# Fitting a minibinder to an ESAT-6-like protein

Our starting design is an 86-residue minibinder that lays its second and third helices against the helices of an ESAT-6-like protein from Streptomycetaceae.

Target sequence: MSELKVTYASLDTAAADIRAAASDLRRQLDDLLSKVRRVANTWEGDTFQAFQATQNEWNRRAEHMQQVLNDVATRVQNASGSYAATDRKTSTYFDGGY

Starting design: SSSSSLSEAERARSELIEEVERSREGGDVGVTAAAVIAVLRELIKLATKALDNPDDTTQSELMRFIEEFMADMNPITDFLEEALRR

The two are predicted to dock like this:
Amino acid sequence: MSELKVTYASLDTAAADIRAAASDLRRQLDDLLSKVRRVANTWEGDTFQAFQATQNEWNRRAEHMQQVLNDVATRVQNASGSYAATDRKTSTYFDGGY
Amino acid sequence: SSSSSLSEAERARSELIEEVERSREGGDVGVTAAAVIAVLRELIKLATKALDNPDDTTQSELMRFIEEFMADMNPITDFLEEALRR
């Protein structure tokens, strides 16, 4: 099976995976900025203040990307909940005990 | 133009952004997000590799790369936000 296959149980897993990936990407972007900052600290003159504005924009965009990916995870999770509600009769037969 | 890790990242960037755009046409926000995550991981990997060799990079080249990297995040985020509005 080479095509993307999504089951209802896998939608909850996909949402969790997206949130984990968003968090990991944010950490990687923070690490990358740290590497850039270490190189920039060797630069001469007034480049530190110019770089400060660059750092702020980098952080803002990294945070925005993480927020958008988390919103995607929520959308995916909401689809899973909607399916679970629609397929309630099947779950009732299987789930005999709360 | 074709001799540095930054040049390699620039070439790969265009192809990766096209891949995200293609996945958006399918209308599945989860597939689009998977493509975005893969593209960002690859771009970060290429950028990190370039920064591990600082002797090959001038201040101007590094600042330009940073500005372009940040600019690339905008269309990628826009694709995801458009998909979320559906």

Helix 2 runs along the target's Leu25, Leu29 and Leu32, and its Asp52 forms a salt bridge with target Lys35. Helix 3 stretches from the target's loop residue Trp43, past Trp58, to Arg75.

Every structure and change in binding here comes from computation, with no measurement to confirm it. Each trial mutates the working design, the best binder so far.

## Gln59→Trp, Leu62→Met and Leu84→Phe

Binder Gln59 and Leu62 touch target Trp43, while Leu84 meets target Asp71, Val72 and Arg75. Do these mutations make a stronger or weaker binder?

Far weaker, by prediction, so we keep the starting design. No reliable pose emerges, leaving no contacts to explain why.

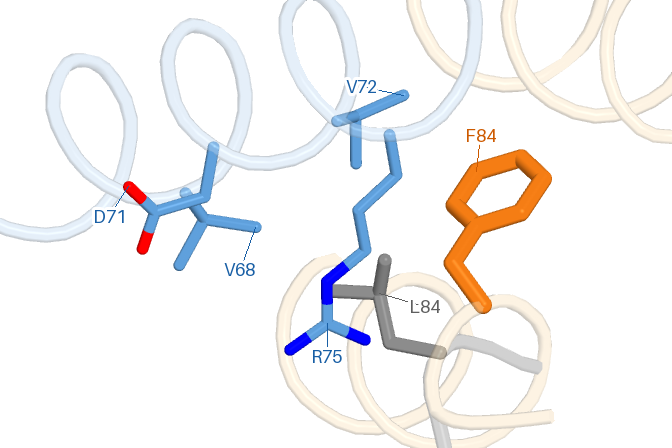
Leu84→Phe, with the old side chain gray, the new one orange, and target Val68, Asp71, Val72 and Arg75 blue. Dashes in these pictures mark polar contacts in a single prediction; the discussion ignores those that don't recur across predictions.

## Leu40→Tyr and Leu51→Phe

On helix 2, Leu40 rests on target Leu25 and Met65, and Leu51 on target Lys35 and Val36. Does the binder gain or lose affinity with rings here?

It gains predicted affinity and becomes the working design. Both rings keep the old partners, and binder Phe51 also reaches target Val39. Larger side chains may cover this hydrophobic surface more fully, though neither mutation is tested alone.

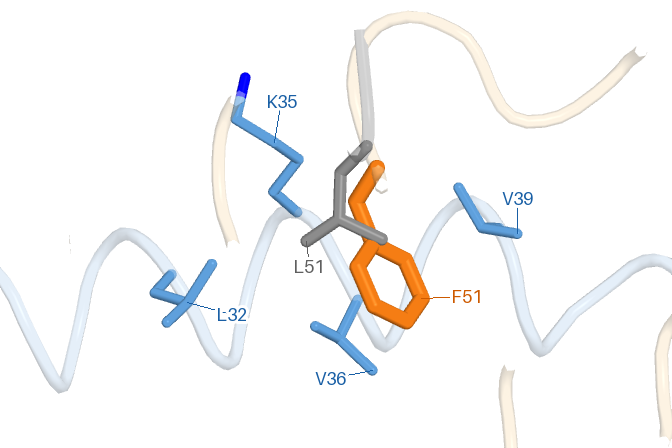
Leu51→Phe beside target Leu32, Lys35, Val36 and Val39.

## Gln59→Asp and Met63→Gln

Both helix 3 residues touch target Trp43, and Met63 also meets the target's Thr47, Ala50 and Phe51. Do the mutations impair binding?

No, predicted binding is about preserved, and the working design stays. Asp59 hydrogen-bonds to target Trp43, while Gln63 gives up target Ala50 and Phe51. Perhaps the new bond offsets the lost packing.

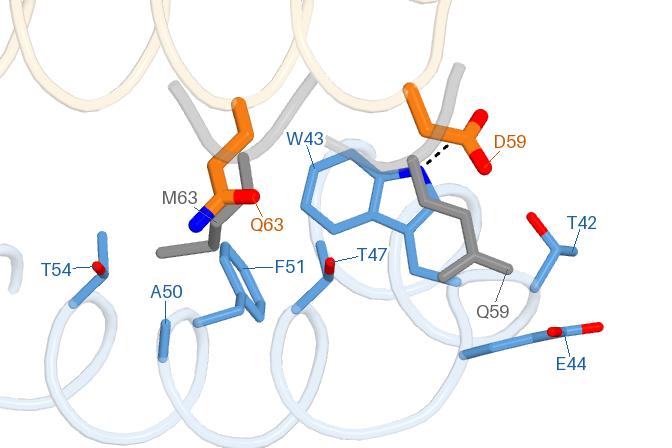
Met63→Gln and Gln59→Asp near target Trp43, Thr47, Ala50 and Phe51.

## Gln59→Pro and Met70→Leu

Binder Gln59 leans on target Trp43, and Met70 on target Thr54, Glu57 and Trp58. Is this pair likely to hurt the interaction?

No, the modelled interaction stays much the same, and neither mutation is kept. Pro59 still meets target Trp43, and Leu70 trades packing on target Glu57 for Arg61, apparently an even exchange.

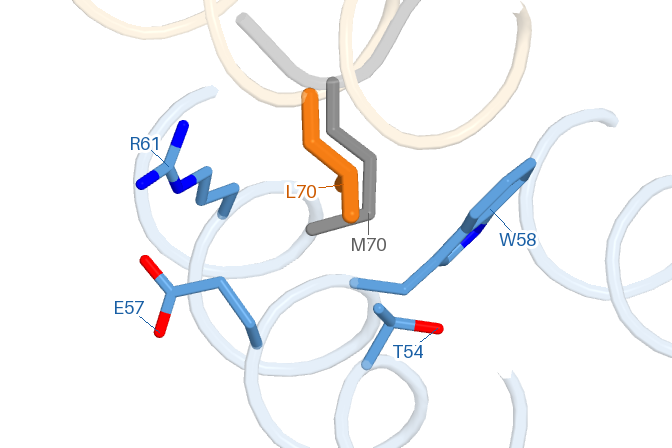
Met70→Leu among target Thr54, Glu57, Trp58 and Arg61.

## Arg41→Ile and Thr77→Met

Binder Arg41 grazes target Ala21 and Leu25, while Thr77 sits against target His64 and Val68. Is this variant predicted to be the better binder?

No, it is predicted worse, and we set it aside. Ile41 packs against target Asp24 and Leu25, and Met77 leaves target Val68 for Arg61 and Met65. The longer methionine may disturb the fit, since binder Val29 also loses target Val72.

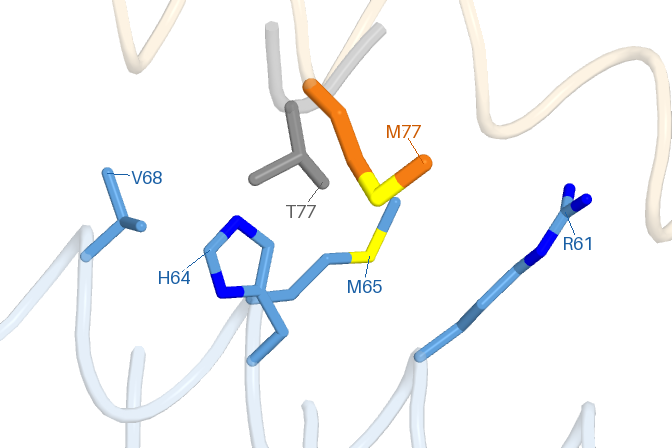
Thr77→Met with target Arg61, His64, Met65 and Val68.

## Ala47→Trp, Thr48→Met and Phe51→Ile

Along helix 2, Ala47 faces target Leu32, Thr48 target Lys35, and Phe51 target Lys35, Val36 and Val39. After these mutations, does binding go down?

Yes, computed binding falls, and the variant is dropped. Met48 adds target Asp31 and Leu32, but Trp47 finds no new partner and Ile51 falls short of target Val39. Extra bulk at 47 or the missing ring at 51 could be responsible.

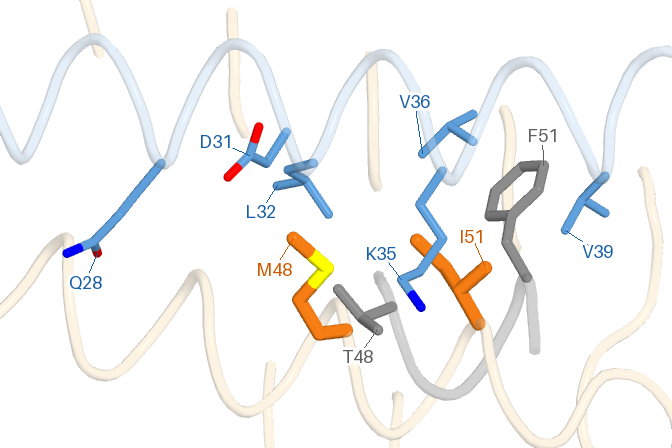
Phe51→Ile and Thr48→Met near target Asp31, Leu32, Lys35, Val36 and Val39.

## Val29→Phe and Phe69→Val

Binder Val29 touches target Val72, and Phe69 nestles among target Leu29, Leu32 and Trp58. Does swapping them strengthen or weaken binding?

It weakens predicted binding, so the swap is discarded. Phe29 adds target Arg75 and Tyr83, but Val69 has no lasting contact. Gains at the edge seemingly cannot repay a gap in the hydrophobic centre.

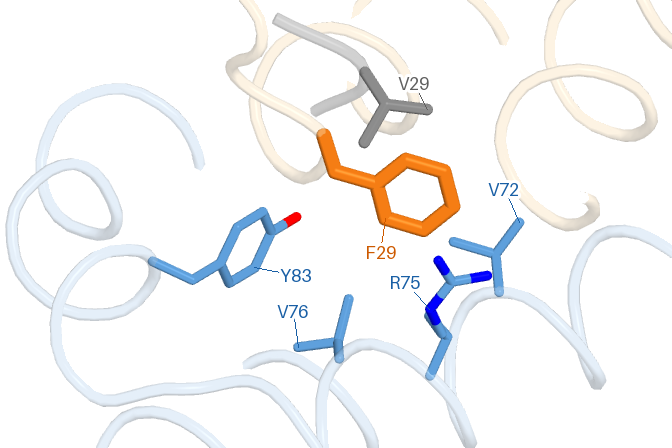
Val29→Phe beside target Val72, Arg75, Val76 and Tyr83.

## Arg41→Val and Gln59→Met

Binder Arg41 only brushes target Ala21 and Leu25, and Gln59 lies against target Trp43. Is affinity gained or lost?

Predicted affinity drops sharply, and the working design stands. Met59 keeps target Trp43 and Val41 skims target Gln28, but binder Ile37, Phe51 and Ile66 lose target Leu25, Lys35 and Trp43, respectively. The local contacts hardly explain so large a loss.

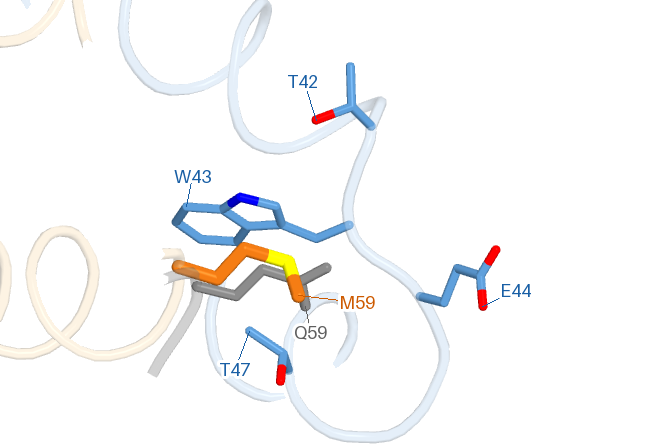
Gln59→Met near target Thr42, Trp43, Glu44 and Thr47.

## Val29→Thr, Ala71→Ser and Leu80→Tyr

Binder Val29 meets target Val72, Ala71 grazes target Arg61, and Leu80 covers target Val68, Leu69 and Val72. Is binding impaired?

Yes, the prediction has it impaired, and nothing carries forward. Thr29 loses its steady contact, and Tyr80 loses target Leu69. Hydroxyl groups are costly to bury without a partner, so they probably suit this nonpolar patch poorly.

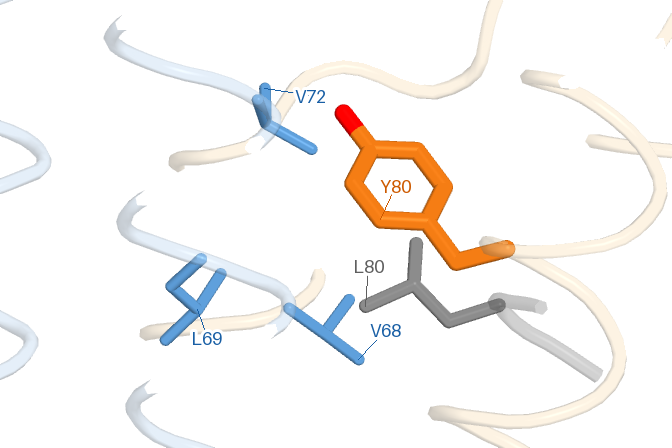
Leu80→Tyr with target Val68, Leu69 and Val72.

## Asn74→Ile and Leu84→Arg

On helix 3, Asn74 touches target Arg61, and Leu84 target Asp71, Val72 and Arg75. Would you expect these mutations to hurt?

The computed interaction stays about level, and we retain the working design. Ile74 keeps the same partner. Arg84 still packs against target Asp71 and Val72 and preserves the backbone hydrogen bond to target Arg75, so its long aliphatic stem may stand in for leucine.

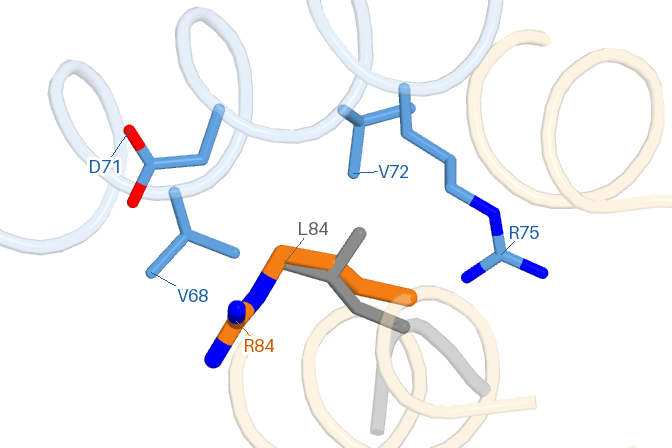
Leu84→Arg beside target Val68, Asp71, Val72 and Arg75.

## Gln59→Pro, Met70→Asn and Arg86→Gln

Binder Gln59 touches target Trp43, Met70 lies on target Thr54, Glu57 and Trp58, and the terminal Arg86 has no regular partner. Is this variant predicted to bind better?

Yes, it is predicted better and becomes the working design. Asn70 keeps methionine's partners and adds a hydrogen bond to the backbone of target Trp58. Pro59 stays on target Trp43, Gln86 brushes target Arg75, and binder Tyr40 gains target Leu29.

Proline brought no net gain earlier alongside Leu70, so the new hydrogen bond is a plausible cause, although Asn70 is never separated from its companions.

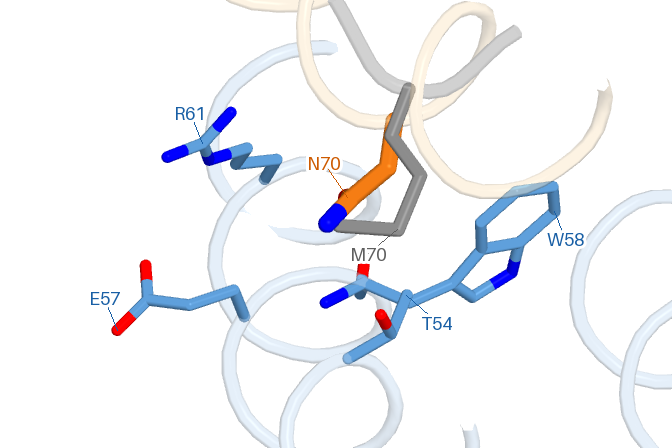
Met70→Asn among target Thr54, Glu57, Trp58 and Arg61.

## Arg41→Ile, Ala47→Val and Glu67→Arg

Binder Ala47 rests on target Leu32, while Arg41 skims target Ala21 and Leu25, and Glu67 target Ala50 and Thr54. Does binding go down?

No, it stays roughly level in the prediction, and the mutations are left behind. Val47 keeps target Leu32 and Ile41 settles on target Leu25 and Gln28, but binder Val29, Ile37 and Tyr40 lose contacts. The changes may simply cancel.

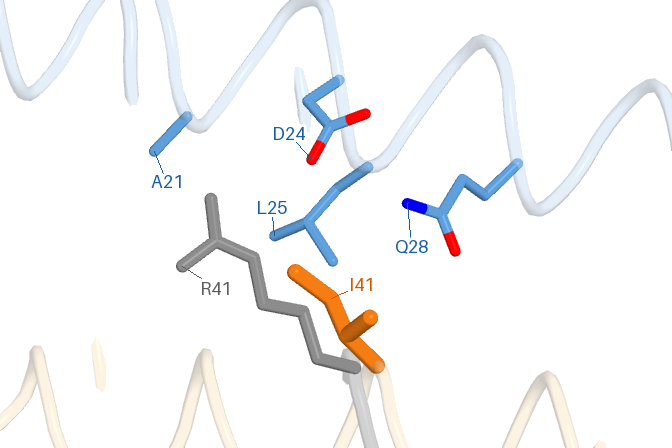
Arg41→Ile near target Ala21, Asp24, Leu25 and Gln28.

## Ala33→Gly, Ala47→Arg and Arg85→His

Binder Ala33 lightly touches target Ile18, Leu69 and Val72, Ala47 faces target Leu32, and Arg85 has no stable partner. Is the variant stronger or weaker?

It is predicted much weaker and is dropped. Without a dependable pose we can only speculate: glycine may loosen helix 2, and Arg47 would bring bulk and charge against a leucine.

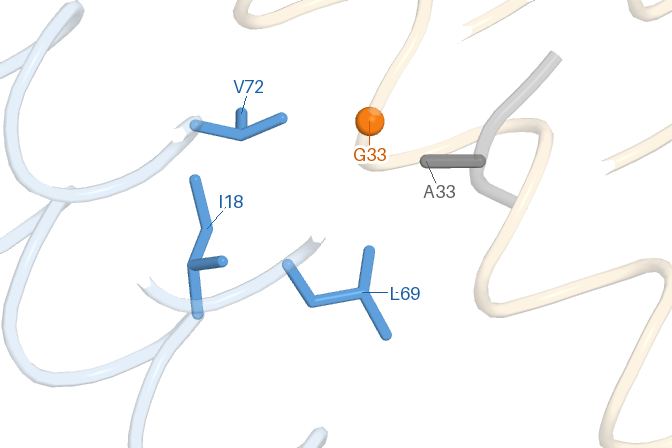
Ala33→Gly with target Ile18, Leu69 and Val72.

## Ile37→Val, Pro59→Phe and Thr77→Gln

Binder Ile37 bridges target Ala21, Leu25 and Leu69, Pro59 meets target Trp43, and Thr77 target His64 and Val68. Does this variant gain or lose affinity?

It loses a great deal of predicted affinity and is not kept. No trustworthy pose shows why, though a large hydrophobic residue at 59 again accompanies a steep loss.

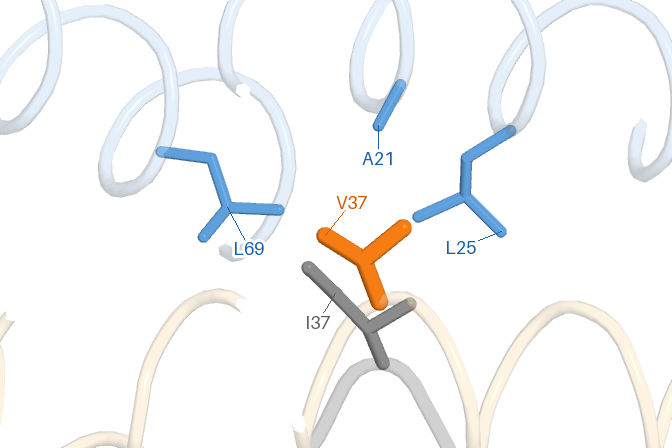
Ile37→Val beside target Ala21, Leu25 and Leu69.

## Val29→Trp, Arg41→Val and Ala71→Glu

Binder Val29 sits on target Val72, while Arg41 grazes target Ala21 and Leu25, and Ala71 target Arg61. Do these mutations impair binding?

Yes, modelled binding is severely impaired, so the working design remains. Val41 packs against target Leu25, but Trp29 finds no steady contact and Glu71 forms no salt bridge. Tryptophan may be too large for valine's place.

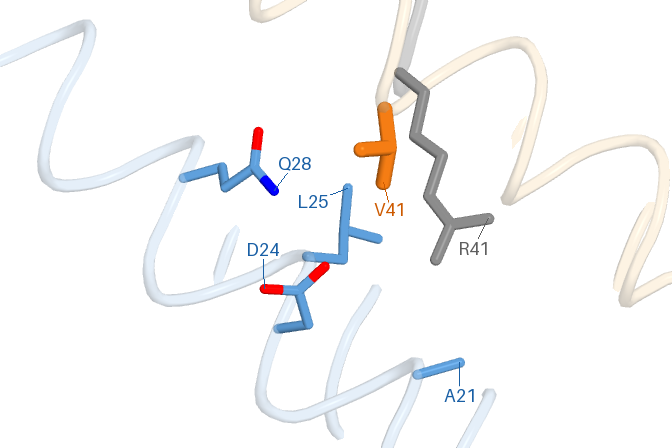
Arg41→Val near target Ala21, Asp24, Leu25 and Gln28.

## Phe69→Gln and Leu84→Ala

Binder Phe69 contacts target Leu29, Leu32 and Trp58, and Leu84 target Asp71, Val72 and Arg75. Is replacing them likely to hurt?

Yes, it is predicted to hurt badly, and we keep both originals. The pose shifts, Gln69 retains only target Trp58, and Ala84 only its backbone hydrogen bond. Losing hydrophobic packing in both places probably unseats helix 3.

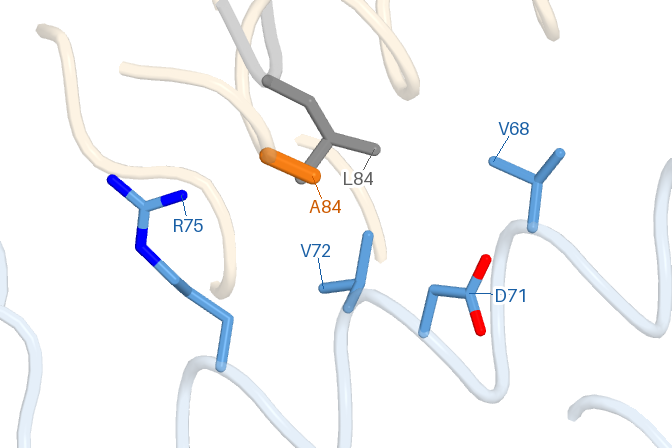
Leu84→Ala with target Val68, Asp71, Val72 and Arg75.

## Ser60→Asp, Asn70→His and Glu81→Ile

Binder Ser60 has no consistent contact, Asn70 hydrogen-bonds to the backbone of target Trp58, and Glu81 to target His64. Is this predicted to be the better binder?

No, it is predicted far worse and is set aside. Asp60 gains a hydrogen bond to target Thr47, but those to Trp58 and His64 disappear, which may outweigh the gain.

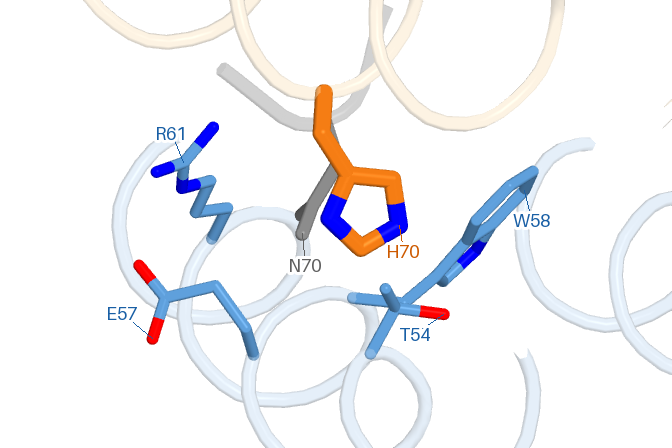
Asn70→His among target Thr54, Glu57, Trp58 and Arg61.

## Tyr40→Asp, Ile44→Met and Leu84→Gln

Binder Tyr40 covers target Leu25, Leu29 and Met65, Ile44 target Gln28 and Leu29, and Leu84 target Asp71, Val72 and Arg75. Does binding fall after these mutations?

Yes, computed binding falls steeply, and the variant is discarded. No convincing pose is found, but placing aspartate's charge against a hydrophobic patch is a reasonable suspect.

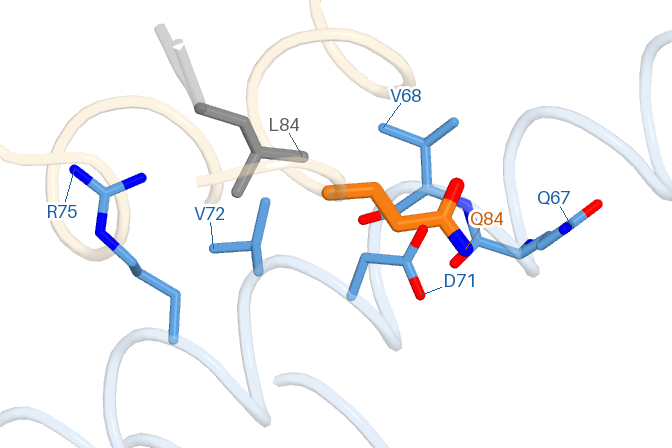
Leu84→Gln, with the variant laid onto the working design's pose, near target Asp71, Val72 and Arg75.

## What this target wants

The best design overall carries Leu40→Tyr, Leu51→Phe, Gln59→Pro, Met70→Asn and Arg86→Gln. It is predicted to bind far better than the start, with a confidently modelled interface.

Final design: SSSSSLSEAERARSELIEEVERSREGGDVGVTAAAVIAVYRELIKLATKAFDNPDDTTPSELMRFIEEFNADMNPITDFLEEALRQ

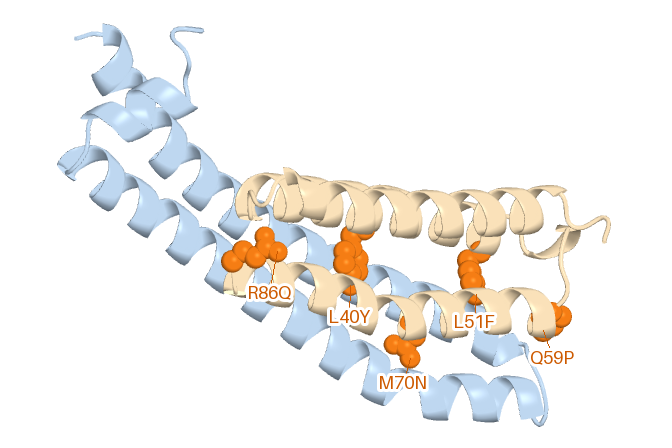
The whole final complex, with the target pale blue, the binder pale orange and side chains that differ from the start as orange spheres.

The predictions favor a continuous hydrophobic face. On helix 2, Ile37, Tyr40 and Ile44 cover the target's Leu25 and Leu29 region, and binder Phe51 reaches target Val39. On helix 3, Ile66, Phe69 and Met73 gather around target Trp58, while Leu80 and Leu84 cover target Val68 and Val72. Arginine also appears tolerated at 84.

They favor polar side chains that have partners: binder Asp52 with target Lys35, Asn70 with the backbone of target Trp58, and Glu81 with target His64. Elsewhere on the binder they prefer compact residues, with valine at 29, alanine or valine at 47, proline at 59 and threonine at 77.

Because the mutations always come in groups, the warnings are inferences. The predictions lean against large hydrophobic residues at binder position 59, bulk at 47, valine at 41 and charge at 40, and against giving up the aromatic rings at 51 and 69.